# Shaping an antibody interface against a MoaD/ThiS family protein

The target is a MoaD/ThiS family protein from Burkholderiales, one of a group of small sulfur carriers used in cofactor biosynthesis. The site comprises a strand with accessible backbone, a connecting loop, and a helix bearing both acidic and hydrophobic side chains.

Target sequence: MSLPNDPDDAPTSLSFTVTVNAQARTLPAASTLADLMALIGETSTATAPATATAVNGEFVPISRRAARTLREGDQVTCFQLIVGG

The binder is an antibody Fv, which starts as: VH: DVQLQESGPSLVKPSQTLSLTCSVTGDSVTSNAWSWIRKFPGNRLEYMGYVLVSGLISYNPSLKSRISITRDTSKNQYYLDLNSVTTEDTATYYCANVLGEYWGQGTLVTVSA VL: DIVLTQSPATLSVTPGNSVSLSCRASQSVDNNLHWYQQKSHESPRLLIKYASELASGIPSRFRGRGRGTRFRLSINSVETEDFGMYFCQQDSGDPYTFGGGTKLEIK

Co-folded model of the target and the binder:
Amino acid sequence: MSLPNDPDDAPTSLSFTVTVNAQARTLPAASTLADLMALIGETSTATAPATATAVNGEFVPISRRAARTLREGDQVTCFQLIVGG
Amino acid sequence: DVQLQESGPSLVKPSQTLSLTCSVTGDSVTSNAWSWIRKFPGNRLEYMGYVLVSGLISYNPSLKSRISITRDTSKNQYYLDLNSVTTEDTATYYCANVLGEYWGQGTLVTVSA
Amino acid sequence: DIVLTQSPATLSVTPGNSVSLSCRASQSVDNNLHWYQQKSHESPRLLIKYASELASGIPSRFRGRGRGTRFRLSINSVETEDFGMYFCQQDSGDPYTFGGGTKLEIK
């Protein structure tokens, strides 16, 4: 997207690519898993099925999403938890 | 129910700053990703930029450093500032969440001498 | 920027007939392609997300398909309320972009 060899631009192509269920998605640098979930619509509510997430095969609970900074090439998996109502 | 409403001037003079407010009800401004989108005469839509849950920002490079998007958690609002406007910035401005689920009704801003 | 080219620019149809609208991306957007309807004096309305998923409250006569660079929106048995502008939008890469639109009008 950007031209990284422009000497006076910070690489404002400070974006990176992750995959979400094997589909590529670009994000601004320093985006968290919570940011990603708001962009793709997988936020949990009392009236919607809970969406579980893993990054690179490791489960990340909802309470930790805001602290999980994503990096280039991270593999995010979204799946439905089987929970009792 | 999430509702968005734009507010701001309908007429701005060239070289001035266009400032718009989006008031959010039914959701916290820090719980979603929010955007500004504009529609020019002739039905062309432009995605201007967005702010993430974390507060990180992405701007359309076509707007360079003229654009600023900010949030105010205490008022549950987010804002667009567009500096140094010209008549080419005449458009209907919309606030929306990035997913496109919720849109304000749009506000026409005319840039005229 | 990822350019989305919509065709045709205008599509005239008699209510009751079916139509198909095209959106072509300048590079692969995988399934990160969404469709909006905008009627006169209204805000855009999300119809289809992720190429093929019907948005909440949207009638099943709308159907999206495609992946990569070629996408279509189909409307089976067009109703009078369907006339207006249709836009595709990608969020695969920044900046997010819209297509130029297809106007669906009564024949």

All structures and binding outcomes here are inferred by computation, not observed in experiments. Numbering runs sequentially along each chain, without an antibody numbering scheme. Binder residues are marked heavy or light, and unmarked residues belong to the target. Each design is made from the best one so far, called the template, and compared with it.

## The strand and the end of the helix

The first design is light D30N + light S92H. Light Asp30, in CDR-L1, hydrogen-bonds to the backbone of Ala24, while light Ser92, in CDR-L3, pairs backbone to backbone with Thr26. All told, this variant is predicted to bind about as well as the template, which stays. The new residues only graze Ala24 and Thr26, so the original bonds may add little net stability, as often happens where water can take their place.

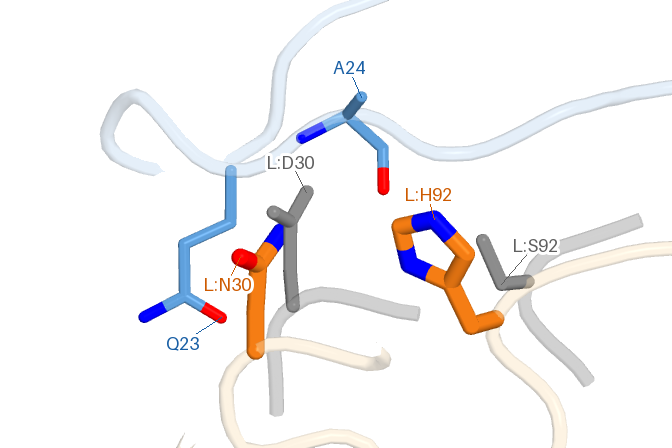
Light D30N + light S92H beside target Gln23 and Ala24, with old side chains in gray, new ones in orange and target residues in blue. Each close-up shows one of several predicted models, with close polar atoms joined by dashes; the text goes by what most predictions agree on, which may be fewer bonds.

Heavy L99I alters a CDR-H3 leucine that rests against Leu39, Ile40 and Gly41, where the helix ends. When it is applied, predicted binding strengthens, and this design becomes the template. Heavy Ile99 keeps Ile40 and Gly41 but leaves Leu39. Elsewhere, heavy Val53 gains contact with Ala34, and light Asp91 stops packing against Arg25. Isoleucine branches closer to the backbone and may seat the helix a little differently, though the contacts alone do not explain the gain.

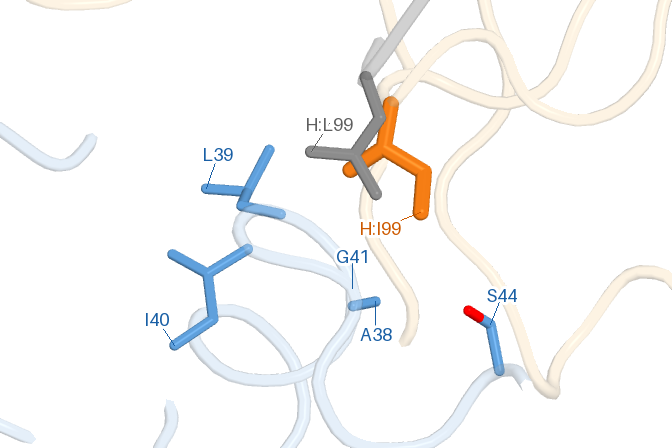
Heavy L99I near target Leu39, Ile40 and Gly41.

## The connecting loop and Arg25

In heavy L56T + light Y96F, the CDR-H2 leucine being replaced lies against Ala30, and the CDR-L3 tyrosine hydrogen-bonds to Arg25. When the pair is introduced into the template, modelled binding declines, so it is dropped. Heavy Thr56 only brushes the region from Pro28 to Ala30 and Asp35, and light Phe96 lacks the hydroxyl that bonded to Arg25. Heavy Tyr50 gains contact with Pro28, apparently too little to compensate. Either substitution could be responsible.

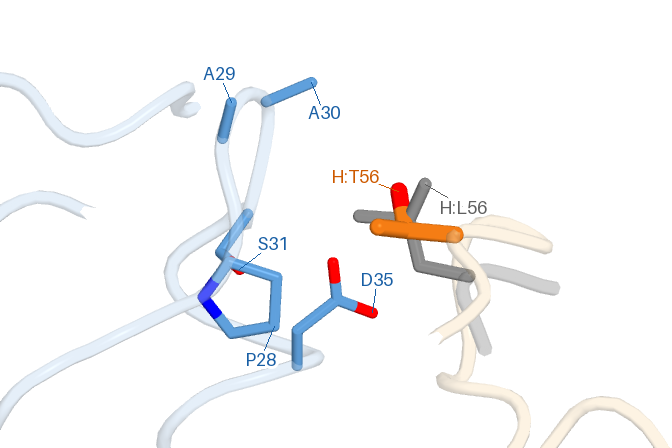
Heavy L56T beside target Pro28, Ala29, Ala30 and Ser31.

The next design takes light Y96F alone, again changing the tyrosine bonded to Arg25. The computed result is parity with the template, which is retained. Light Phe96 makes only glancing contact with Arg25 and Leu39, so the hydroxyl seems dispensable. This points to heavy L56T as the likelier cause of the previous loss, perhaps because a short, polar threonine covers the loop less well than leucine.

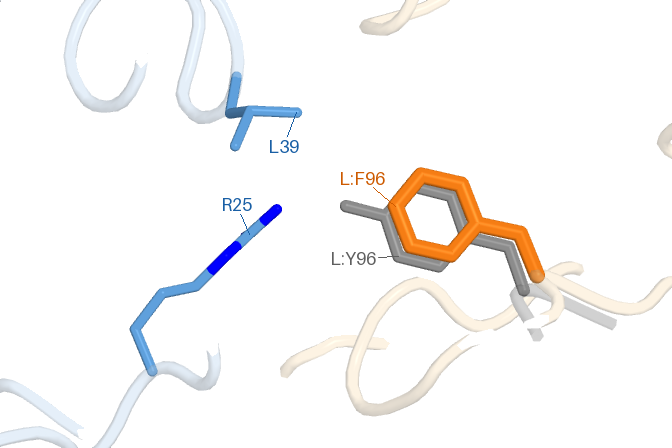
Light Y96F with target Arg25 and Leu39.

## The helix and its surroundings

Heavy V53Y + heavy S58R lies within CDR-H2. Heavy Val53 sits against Ala34 and Asp35 and bonds to Asp35 through its backbone, whereas heavy Ser58 has no lasting target contact. Were the binder to take on both, the expected result would be a large loss of binding, and neither is kept. The complex cannot be placed reliably, so there are no new contacts to interpret. A tyrosine might crowd the helix, but the arginine's part cannot be separated out.

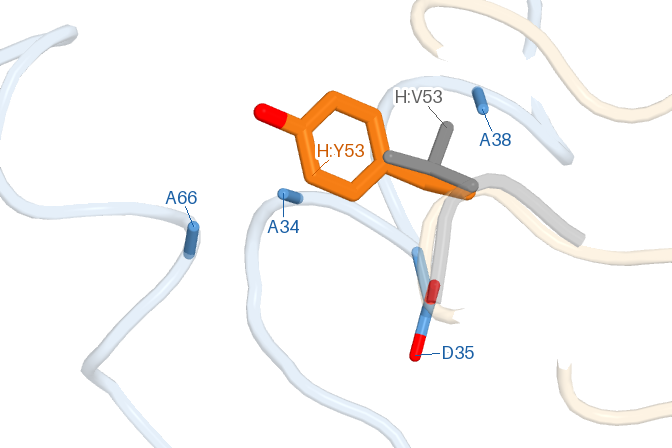
Heavy V53Y with target Ala34, Asp35 and Ala38.

Heavy Y59S removes a CDR-H2 ring that touches Pro4, near the target's amino terminus. All told, the variant is predicted to bind much as before, and the template stands. The serine makes no persistent contact, suggesting that this interaction outside the main site contributes little.

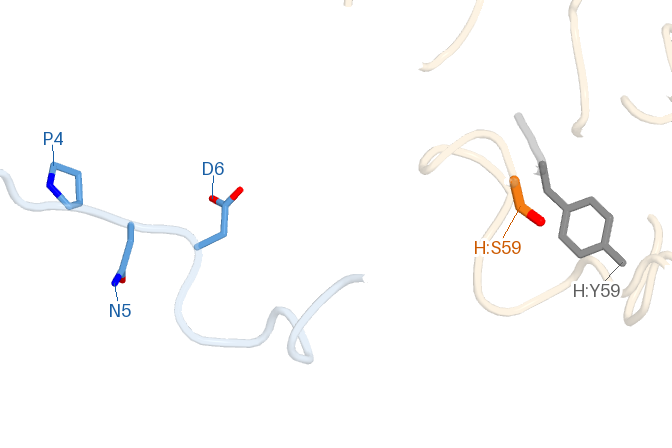
Heavy Y59S with target Pro4, Asn5 and Asp6.

Light Y50V replaces the CDR-L2 tyrosine that hydrogen-bonds to the backbone of Ile40. With it applied, binding is expected to persist about unchanged, so the template remains. Valine's side chain cannot form that bond and finds no regular partner. The bond probably matters little at this edge of the site.

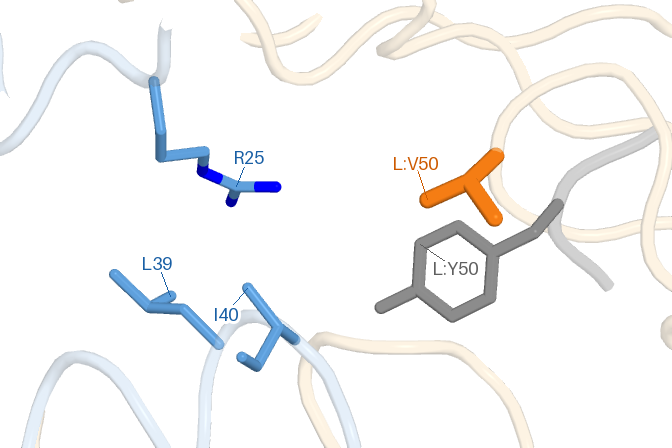
Light Y50V with target Arg25, Leu39 and Ile40.

Heavy S54N + heavy Y102L changes a CDR-H2 serine that bonds to Asp35 through both backbone and side chain, along with a CDR-H3 tyrosine that has no stable target contact. When these enter the template, predicted binding declines sharply, and they are discarded. Heavy Asn54 still bonds to Asp35, packs against it and also reaches the backbone of Ala30, while heavy Leu102 stays out of contact. However, the binder shifts on the target. The longer asparagine may displace it, or the leucine may alter the support for CDR-H3. Added hydrogen bonds do not by themselves make a better interface.

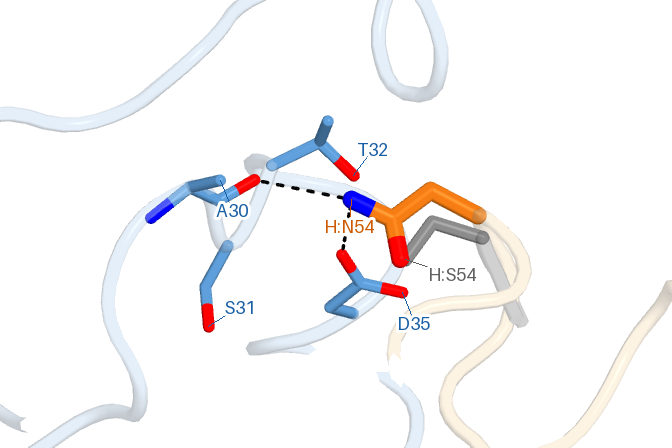
Heavy S54N near target Ala30, Thr32 and Asp35.

Heavy A33F enlarges a CDR-H1 alanine that just reaches Ala38 and Leu39. The computed result is a large loss of binding relative to the template, so alanine stays. No dependable bound arrangement emerges. Because this substitution stands alone, the loss can be assigned to it, and the likely reason is that a phenyl ring has no room against the helix.

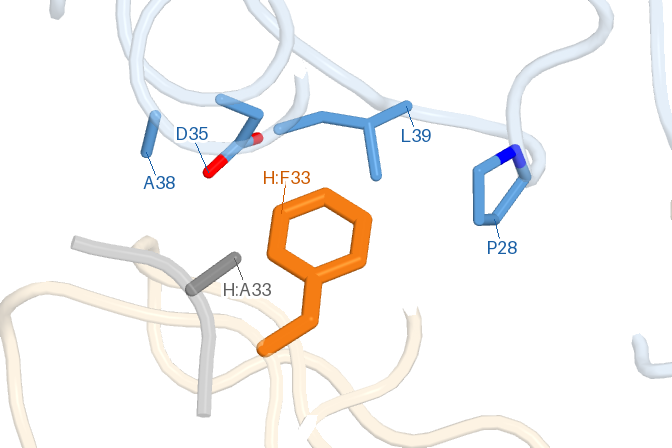
Heavy A33F with target Asp35, Ala38 and Leu39.

Heavy S58Y + heavy V98G combines a change at the noncontacting CDR-H2 serine with removal of a CDR-H3 side chain that leans on Leu39. Were the binder to adopt them, the predicted result would be weaker binding, and the template is kept. Heavy Tyr58 skims Pro28, and heavy Gly98 scarcely meets Ala38 and Leu39. The binder moves, bringing heavy Ala33 against Leu39 and restoring the packing of light Asp91 against Arg25. Glycine may loosen the loop, although the added tyrosine could also drive the shift.

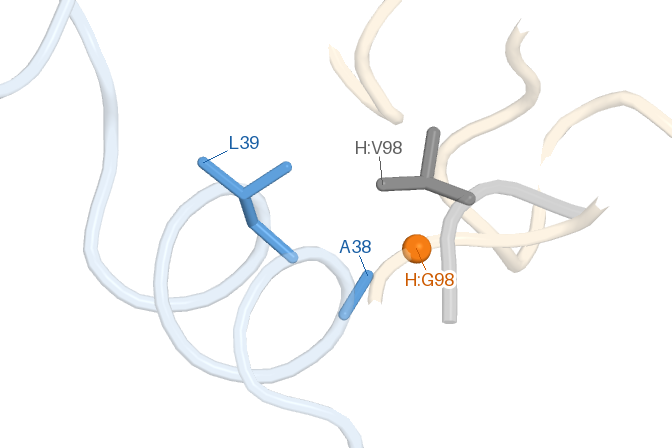
Heavy V98G beside target Ala38 and Leu39.

Heavy V53P returns to the valine that contacts Ala34 and bonds through its backbone to Asp35. All told, this variant is predicted to bind more strongly, and it becomes the template, carrying heavy L99I with it. Proline has no amide hydrogen and gives up that bond, but it packs against Asp35 and Ala38. Its compact ring may fit the helix and stiffen CDR-H2 without the bulk of the tyrosine tried earlier.

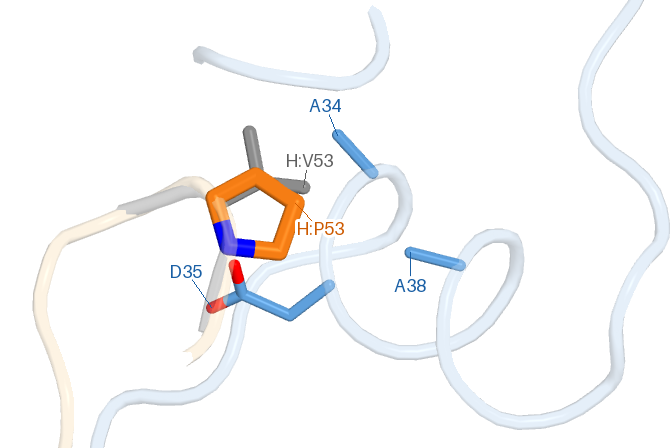
Heavy V53P with target Ala34, Asp35 and Ala38.

Light Y50N puts a small polar residue in place of the tyrosine bonded to the Ile40 backbone. When it is applied, modelled binding stays about level, and the template is unchanged. Like valine, asparagine makes no sustained contact. Similar outcomes from such different side chains support the inference that this position contributes little.

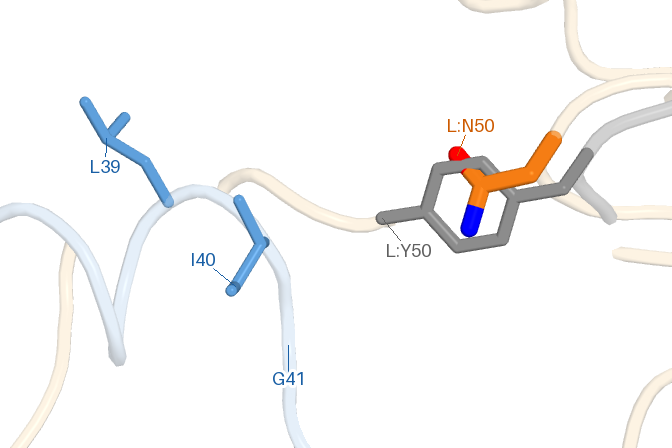
Light Y50N with target Leu39, Ile40 and Gly41.

## CDR-L3 and the loops across the site

Heavy V98A + light G93K shortens the valine lying against Leu39 and adds a side chain at a CDR-L3 glycine with no consistent contact. When the pair is introduced, predicted binding improves, and both substitutions join the template. Heavy Ala98 only brushes Leu39, which heavy Ala33 now packs against, and light Lys93 lies against Thr26. Light Asp30 regains its bond to the Ala24 backbone, and light Asn31 bonds to Gln23 through its backbone instead of its side chain. Alanine may let the helix settle without glycine's flexibility, and lysine may extend coverage of the strand, but neither can be credited alone.

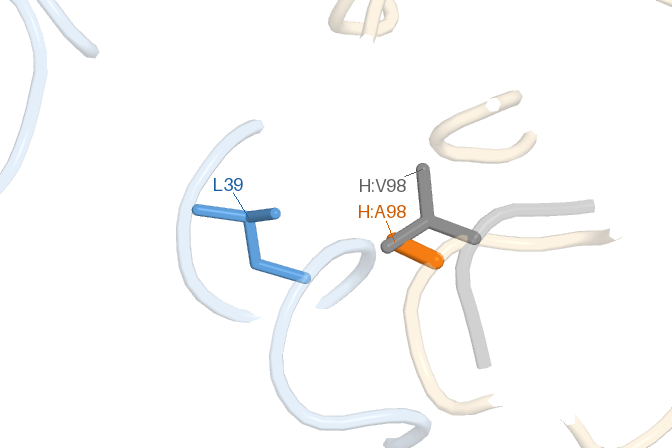
Heavy V98A beside target Leu39.

Heavy S54L + light Y96R replaces the serine bonded to Asp35 and the tyrosine that bonds to Arg25 and now also touches Leu39. The computed result is a large loss of binding, and the design is set aside. Heavy Leu54 keeps the backbone bond and touches Thr32, but loses the side-chain bond to Asp35. Light Arg96 brings a positive charge close to Arg25, a repulsion that the tolerated phenylalanine would not create. Both changes plausibly contribute.

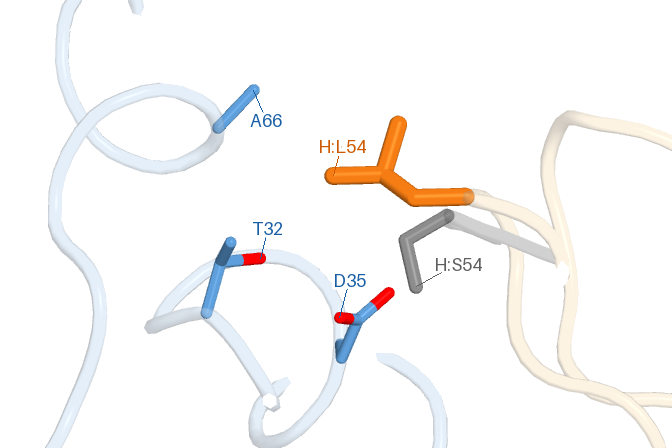
Heavy S54L with target Thr32 and Asp35.

Light D30R + light D94Y exchanges aspartates along the strand. Light Asp30 touches Gln23 and bonds to the Ala24 backbone, while light Asp94 bonds to Thr26 through backbone and side chain. Were the binder to take on this pair, binding would be expected to weaken, so the template stands. Light Arg30 only skims Ala22 to Ala24, and light Tyr94 has no lasting contact. Neighboring bonds also disappear, from light Asn31 to Gln23 and from light Ser92 to Ala24 and Thr26. The larger residues may disturb the light chain's alignment on the strand, though their separate effects are unknown.

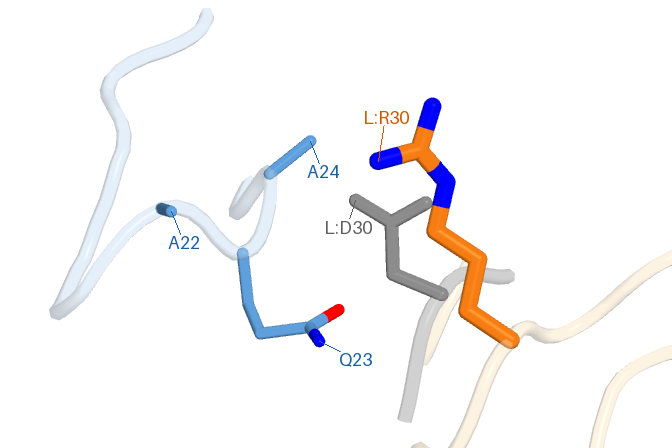
Light D30R beside target Ala22, Gln23 and Ala24.

## The whole interface

The best design carries heavy V53P + heavy V98A + heavy L99I + light G93K. It is predicted to bind far better than the starting antibody, and its interface is modelled with confidence.

Its sequence is: VH: DVQLQESGPSLVKPSQTLSLTCSVTGDSVTSNAWSWIRKFPGNRLEYMGYVLPSGLISYNPSLKSRISITRDTSKNQYYLDLNSVTTEDTATYYCANAIGEYWGQGTLVTVSA VL: DIVLTQSPATLSVTPGNSVSLSCRASQSVDNNLHWYQQKSHESPRLLIKYASELASGIPSRFRGRGRGTRFRLSINSVETEDFGMYFCQQDSKDPYTFGGGTKLEIK

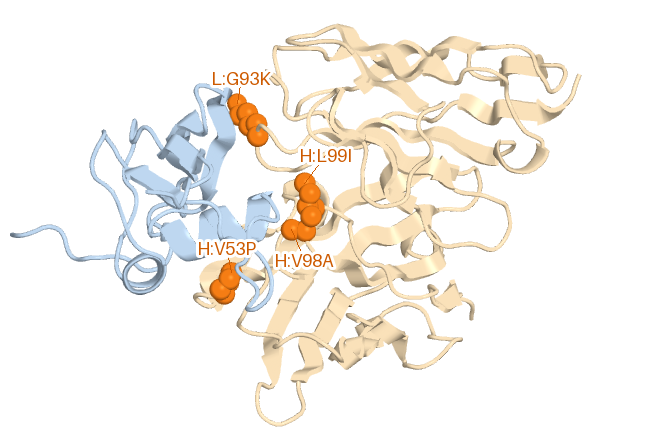
The final complex, with the target in pale blue, the binder in pale orange and side chains that differ from the start as orange spheres.

Against the helix, the predictions favor compact, nonpolar side chains: alanine at heavy 33, proline at heavy 53 and, together with light Lys93, alanine at heavy 98. Isoleucine is preferred to leucine at heavy 99, although it is not among the final design's persistent contacts. Heavy Tyr50 and heavy Leu52, neither of them varied, cover Pro28 and Leu39. The favored designs also keep the small hydroxyl-bearing heavy Ser54 at Asp35 and the hydrophobic heavy Leu56 over Ala30 and Ser31.

Along the strand, the predictions favor a polar network. Light Asp30, light Asn31 and light Asn32 engage Gln23 and Ala24, light Asp91 forms a salt bridge with Arg25, and light Ser92, light Lys93 and light Asp94 meet Thr26. Some contacts appear expendable, including those of light Tyr50, heavy Tyr59 and the hydroxyl of light Tyr96.

The clearest thing to avoid is a bulky ring at heavy 33. With less certainty, because the evidence comes from paired substitutions, the predictions also disfavor an aromatic residue at heavy 53, larger residues at heavy 54, threonine at heavy 56, glycine at heavy 98, a positive charge facing Arg25, and bulky replacements for the light chain's aspartates at 30 and 94.